# Mutating a minibinder against a DUF3870 protein

The target is a bacterial protein containing a DUF3870 domain. Its binding site consists mostly of β-strands, bordered by loops and an arginine from a helix. The starting design, a 77-residue minibinder, lay across these strands with its first two helices.

Target sequence: MEYGKDTIFITGVAKPAKDDPIASIYDVFFISLIVDKNTDRIVNISCNTASNMTGDFIRSLLIDRNMAEDLGAMEGEIRSRFFGLVQKALIVSLKDAYNRYMMVKKNK

Starting binder: SNYRFEAPEGEDSFPGLATAQMSAMFRVMKESGLSKKQKEALFEEIQDIINEALQKGLSDQELMDKYDKAINRFLNQ

Co-folded model of the target and the binder:
């Protein structure tokens, strides 16, 4: 599968606090995004979840969203529709990816 | 390592393959004794390598070579 030349790979990372229940399962939670720099659209997504079902649902919330403008809307969708144990980690990792994406856009 | 995170037979999902590489990287960083700043720098370099693979379509060997060089550079500091 080839992605267009305007796409980039961006990751976001969340380190669970030591007392967070997911710390015994995840040393680090992260999300991987393919984003089109011209449209800011999330083209594809993966995260280090344990199941395909969870990954597919998370993808359904975020695909085609605008990475530069829709962070609040994406957070809202996660908070209202994704009640998995990694909800907080997903939100933190998404915000980290947003920050990294915005830094990449400023430099290029 | 040839670990393929969540990849079934015939996997062609670049984000899935890249995720597997990042997972292996975090395992190395956890065991390495690297400082927080060194871990952040290594993470960024691996992300750059994956972006290069995305743009150029690097072979598996080229990707493994770049991955090994980056890890060795940080572990031997």
């Amino acid at each position: 599968m080839e992605y267009g030349k305007d796409t980039i790979f961006i990751t976001g990372v969340a380190k669970p606090a030591k007392d967070d229940p997911i710390a015994s399962i995840y040393d680090v939670f992260f999300i991987s995004l393919i984003v089109d720099k011209n449209t800011d659209r999330i083209v594809n997504i993966s995260c280090n979840t344990a199941s395909n079902m969870t990954g597919d649902f998370i993808r359904s919330l975020l695909i085609d969203r605008n990475m530069a403008e829709d962070l609040g809307a994406m957070e809202g969708e996660i908070r209202s529709r994704f009640f998995g144990l990694v909800q907080k980690a997903l939100i933190v990792s998404l915000k980290d990816a947003y920050n990294r994406y915005m830094m990449v856009k400023k430099n290029k | 390592s040839n670990y393929r995170f969540e990849a079934p037979e015939g996997e062609d999902s670049f984000p899935g393959l890249a995720t597997a590489q990042m997972s292996a990287m975090f395992r190395v960083m956890k065991e390495s004794g690297l400082s927080k700043k060194q871990k952040e720098a290594l993470f960024e370099e691996i992300q750059d390598i994956i972006n290069e693979a995305l743009q150029k379509g690097l072979s598996d060997q080229e990707l493994m070579d770049k991955y090994d060089k980056a890890i060795n550079r940080f572990l031997n500091q």

All structures and binding effects described here were computed, and none was measured. Each mutant was compared with its parent, the best design up to that point.

## Q47N

Binder Q47, in helix 2, packed against target F9 and hydrogen-bonded to target T11, including its backbone. The mutant underperformed in silico and had no reliable docked structure. Asparagine keeps the amide but is one carbon shorter, so it probably could not reach the same partners.

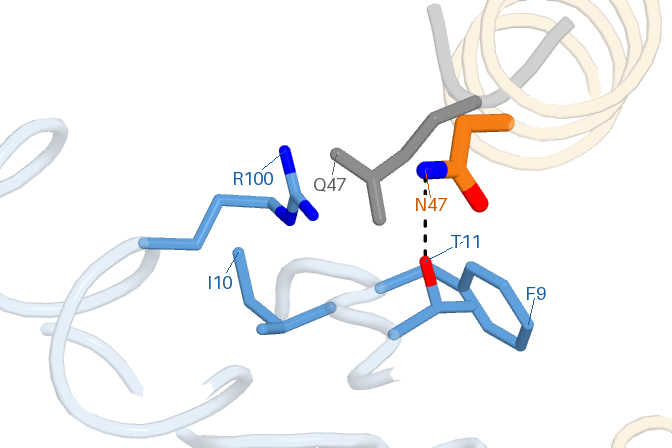
Q47N with target F9, I10, T11 and R100, showing the old side chain in gray, the new one in orange and target residues in blue. Each close-up shows one of several predicted models, with close polar atoms joined by dashes; the description keeps to bonds found in a majority of the models.

## F43N

Also in helix 2, binder F43 rested on target T11, V13 and R100. Asparagine was predicted to weaken binding, and the binder's placement became uncertain. A small polar group is presumably a poor substitute for a ring covering these side chains.

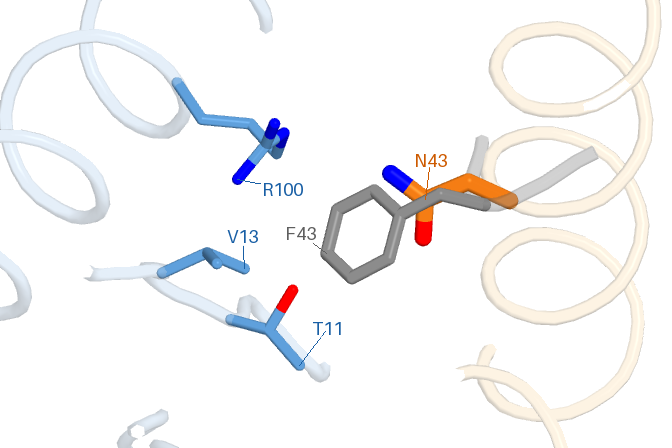
F43N with target T11, V13 and R100.

## I50E

Binder I50 lay against target F9 from helix 2. With glutamate, the modelled interaction got weaker and no dependable binding arrangement emerged. Burying a charge against a phenyl ring likely costs too much, since it must shed water without gaining a partner.

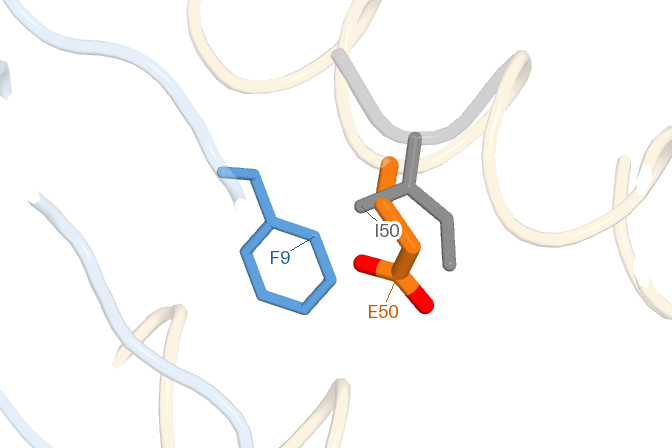
I50E with target F9.

## T19V

In helix 1, binder T19 touched target F30 and S46 and hydrogen-bonded to the latter. The valine mutant was predicted to bind much more tightly and became the parent.

V19 kept both packing contacts and added target F9. Elsewhere, binder Q47 gained a hydrogen bond to the F9 backbone, while binder K30 lost its salt bridge to target D27. Valine is nearly threonine's shape, with a methyl replacing the hydroxyl, so this spot apparently favored nonpolar packing over a hydrogen bond.

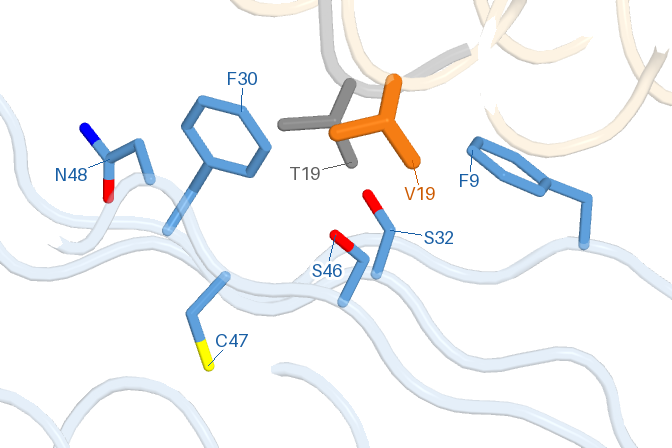
T19V with target F9, F30, S32 and S46.

## Q47L

Binder Q47 now hydrogen-bonded to target T11 and the F9 backbone, besides packing on F9. Leucine had a negative predicted effect. It still touched F9 but could form neither hydrogen bond, suggesting that packing alone was insufficient here.

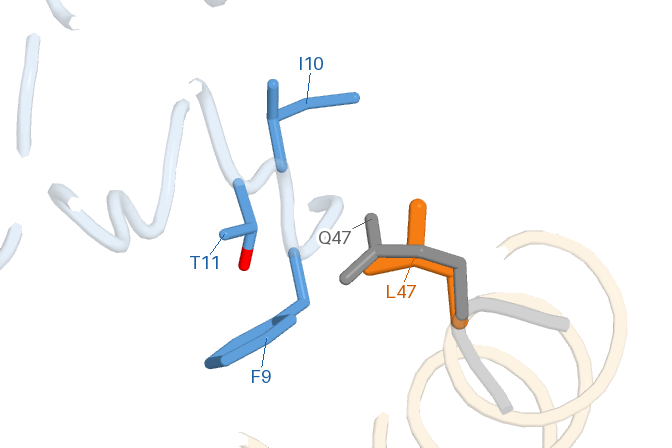
Q47L with target F9, I10 and T11.

## P15M

Binder P15, in helix 1, contacted target Y3 and I34. Methionine was predicted to strengthen binding and was carried forward alongside T19V.

M15 left Y3 but spread across target F9, S32, L33, I34, N44, I45 and S46. Its long, flexible side chain probably covered strand surface beyond the reach of proline's compact ring.

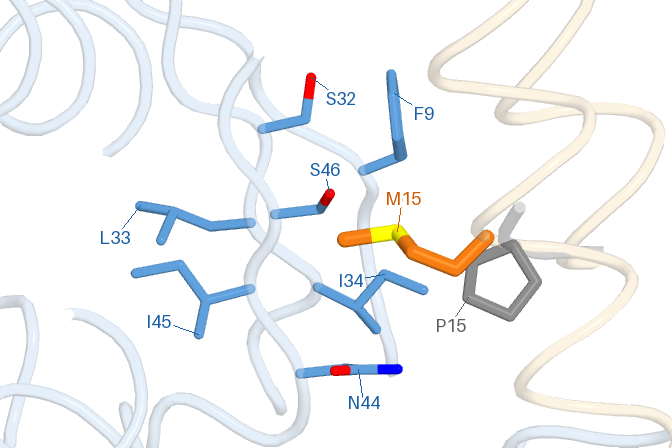
P15M with target F9, S32, L33, I34, N44, I45 and S46.

## L54S

Binder L54, in helix 2, nestled against target Y3, T7, I8 and F9. The serine mutant was predicted to bind more weakly. That packing disappeared, and S54 instead made backbone hydrogen bonds with target Y3 and G4. These apparently could not replace leucine's nonpolar bulk.

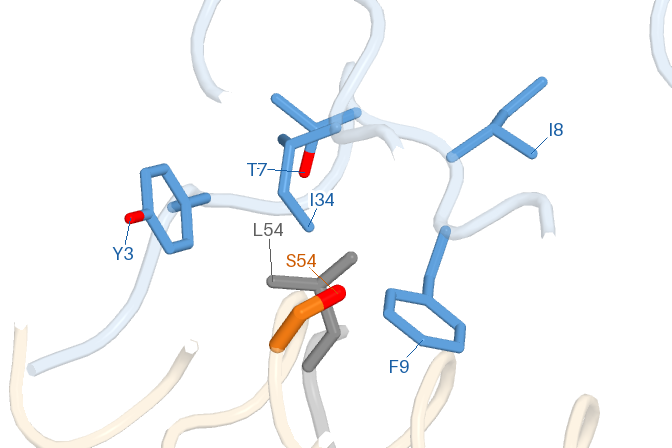
L54S with target Y3, T7, I8, F9 and I34.

## V19Y+S23Y+F26I

Binder V19, S23 and F26, all in helix 1, touched target F30, and F26 also reached target V13 and V28. This mutant underperformed its parent by a wide margin in silico.

Neither tyrosine held a steady contact, and I26 retained only F30, although the salt bridge from binder K30 to target D27 returned. The tyrosines may have been too large and isoleucine too short, but their effects cannot be separated.

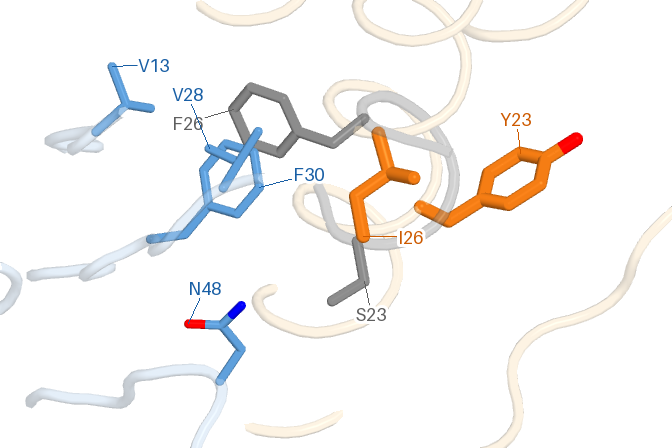
F26I and S23Y with target V13, V28, F30 and N48.

## Q47Y

The parent's Q47 still bridged target F9 and T11 through hydrogen bonds. With tyrosine, the modelled interaction got weaker.

Y47 kept the bond to the F9 backbone and packed against target F9, I10 and R100, but lost the bond to T11. Together with asparagine and leucine, this suggests that the position needed both glutamine's reach and its amide.

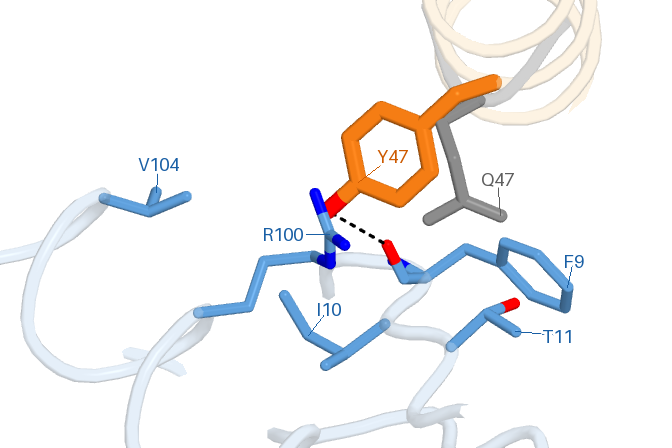
Q47Y with target F9, I10, T11, R100 and V104.

## E9A+E11Y+M15P

Binder loop residues E9 and E11 had no lasting target contact, whereas M15 stretched across the strands. The predicted effect was negative.

A9 and Y11 stayed off the target too, and P15 fell back to target Y3 and I34. Losing methionine is the likeliest cause, given the earlier P15M result, though the loop mutations may have contributed.

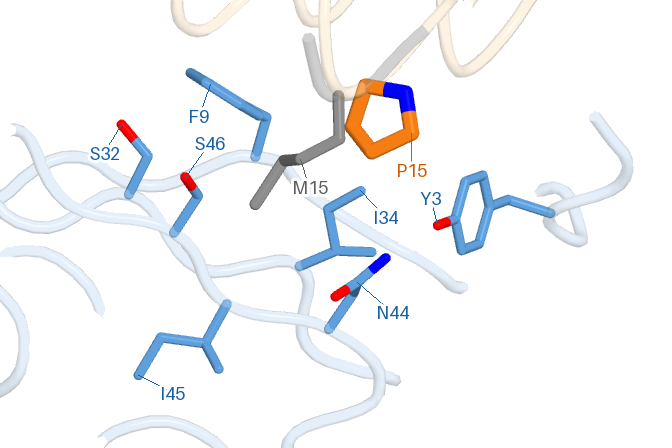
M15P with target Y3, F9, S32, I34, N44, I45 and S46.

## Q21L+M22I+A70S

Binder M22, in helix 1, packed against target F9, T11 and F30. Neither its neighbor Q21 nor A70 in helix 3 made steady contact. The mutant outperformed its parent in silico, and all three mutations were kept.

I22 retained F9 and F30 but lost T11, while L21 and S70 remained off the interface. The contacts do not explain the gain, and no single mutation can be credited.

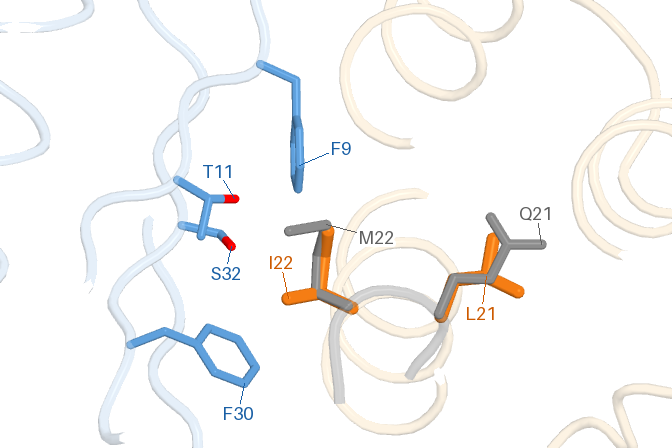
M22I and Q21L with target F9, T11, F30 and S32.

## A18D+K30R+F43L

In helix 1, binder A18 touched target F9 and binder K30 touched target D27, while F43 covered target T11, V13 and R100. Together, the mutations were predicted to weaken binding greatly.

D18 and R30 kept their partners, but L43 only grazed V13 and R100, and binder Q47 shifted from F9 toward T11. Both the charge beside F9 and the missing aromatic ring are plausible causes.

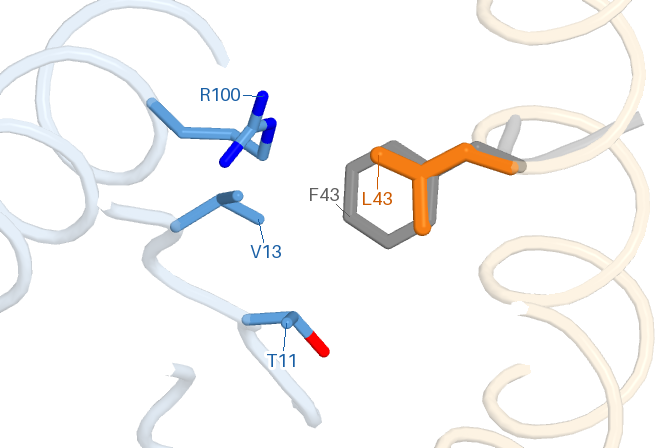
F43L with target T11, V13 and R100.

## V19D+K30F+Q55E

Binder V19 packed against target F30, and binder K30 against target D27. Q55, in helix 2, hydrogen-bonded to the target T7 backbone. The mutant was predicted to bind more weakly.

D19 hydrogen-bonded to target S32 and S46, the new phenylalanine leaned on target I25 and Y26, and E55 lost steady contact. The result fits a nonpolar preference at position 19, but could also reflect the lost T7 bond or the change at position 30.

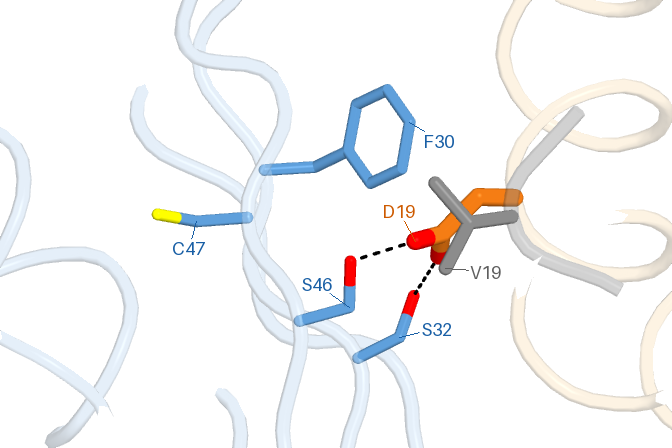
V19D with target F30, S32, S46 and C47.

## I50F+L54F+Q55D

Along helix 2, binder I50 touched target F9, L54 contacted target Y3, T7, I8, F9 and I34, and Q55 bonded to the T7 backbone. The modelled interaction got far weaker, leaving no trustworthy docked structure. The added rings may have crowded F9, and aspartate lacks glutamine's side-chain hydrogen-bond donor.

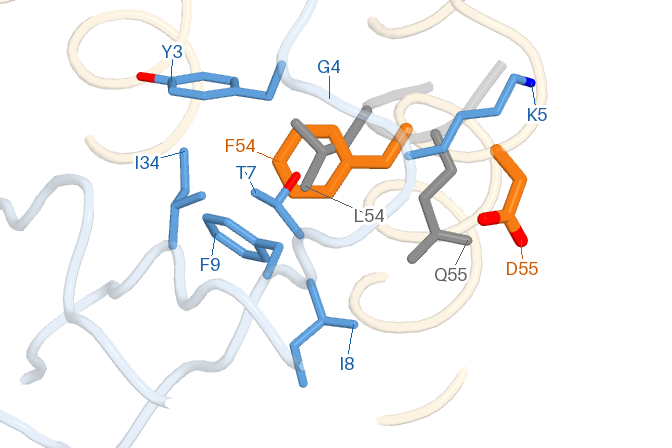
L54F and Q55D with target Y3, G4, K5, T7, I8, F9 and I34.

## M15A+F26L+L54H

Binder M15 spanned the strands, F26 covered target V13, V28 and F30, and L54 sat between target Y3 and F9. The predicted effect was strongly negative, and the binder could not be placed with confidence. Shrinking two nonpolar side chains and making another polar probably removed too much packing, though each share is unknown.

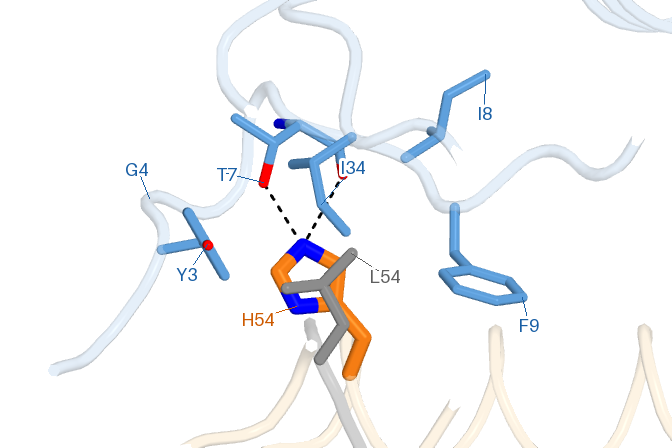
L54H with target Y3, G4, T7, I8, F9 and I34.

## L54A

Binder L54 packed against target Y3, T7, I8, F9 and I34. Alanine underperformed in silico. Like serine, it made backbone hydrogen bonds with target Y3 and G4, and it packed only on Y3. Since alanine is nonpolar, the shared problem was probably lost volume.

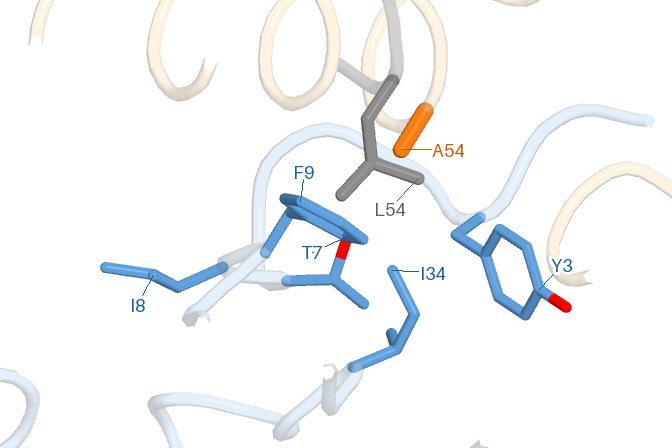
L54A with target Y3, T7, I8, F9 and I34.

## K30L

Binder K30 touched target D27 without forming a salt bridge in this parent. Leucine left predicted binding essentially unchanged, so lysine stayed. L30 also touched D27, suggesting that the positive charge contributed little.

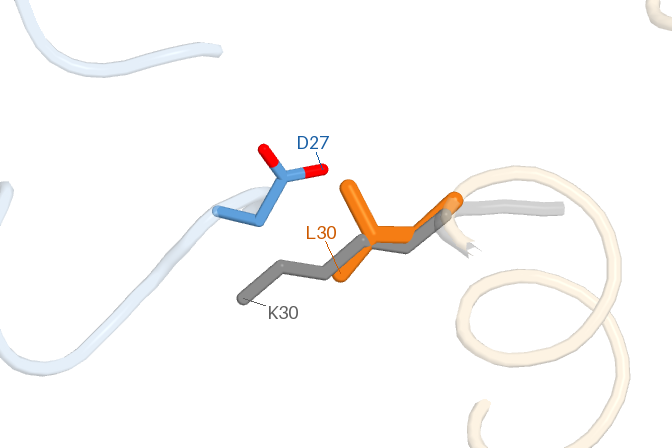
K30L with target D27.

## The final design

The best design carried P15M+T19V+Q21L+M22I+A70S. It was predicted to bind much more tightly than the starting design, with a confidently modelled interface.

Final binder: SNYRFEAPEGEDSFMGLAVALISAMFRVMKESGLSKKQKEALFEEIQDIINEALQKGLSDQELMDKYDKSINRFLNQ

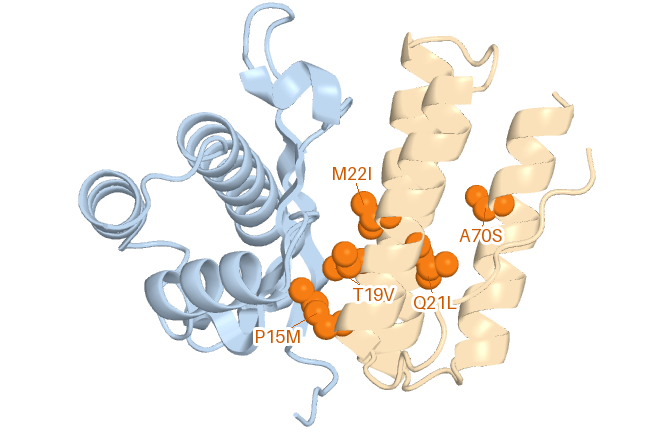
The final complex, with the target in pale blue, the binder in pale orange and side chains differing from the start as orange spheres.

## What this target wants

The predictions favor nonpolar coverage of the strands, especially around target F9 and F30. On binder helix 1, that means a long, flexible methionine at 15 and a compact valine at 19. A18, I22 and F26 complete this face, though they were changed only in combinations. Position 30 accepted either lysine or leucine.

On binder helix 2, the predictions favor phenylalanine at 43 over target V13 and R100, isoleucine at 50 against F9, and leucine at 54 beside Y3. Position 47 prefers glutamine, hydrogen-bonding to target F9 and T11. The final design also retained a salt bridge from binder E44 to target R100, and hydrogen bonds from binder N51 and Q55 to the target backbone, none of them tested alone.

The computed results argue against placing charge beside target F9, shrinking binder residues 15, 43 or 54, and replacing Q47. With less certainty, they also discourage large rings at binder positions 19, 23, 50 and 54.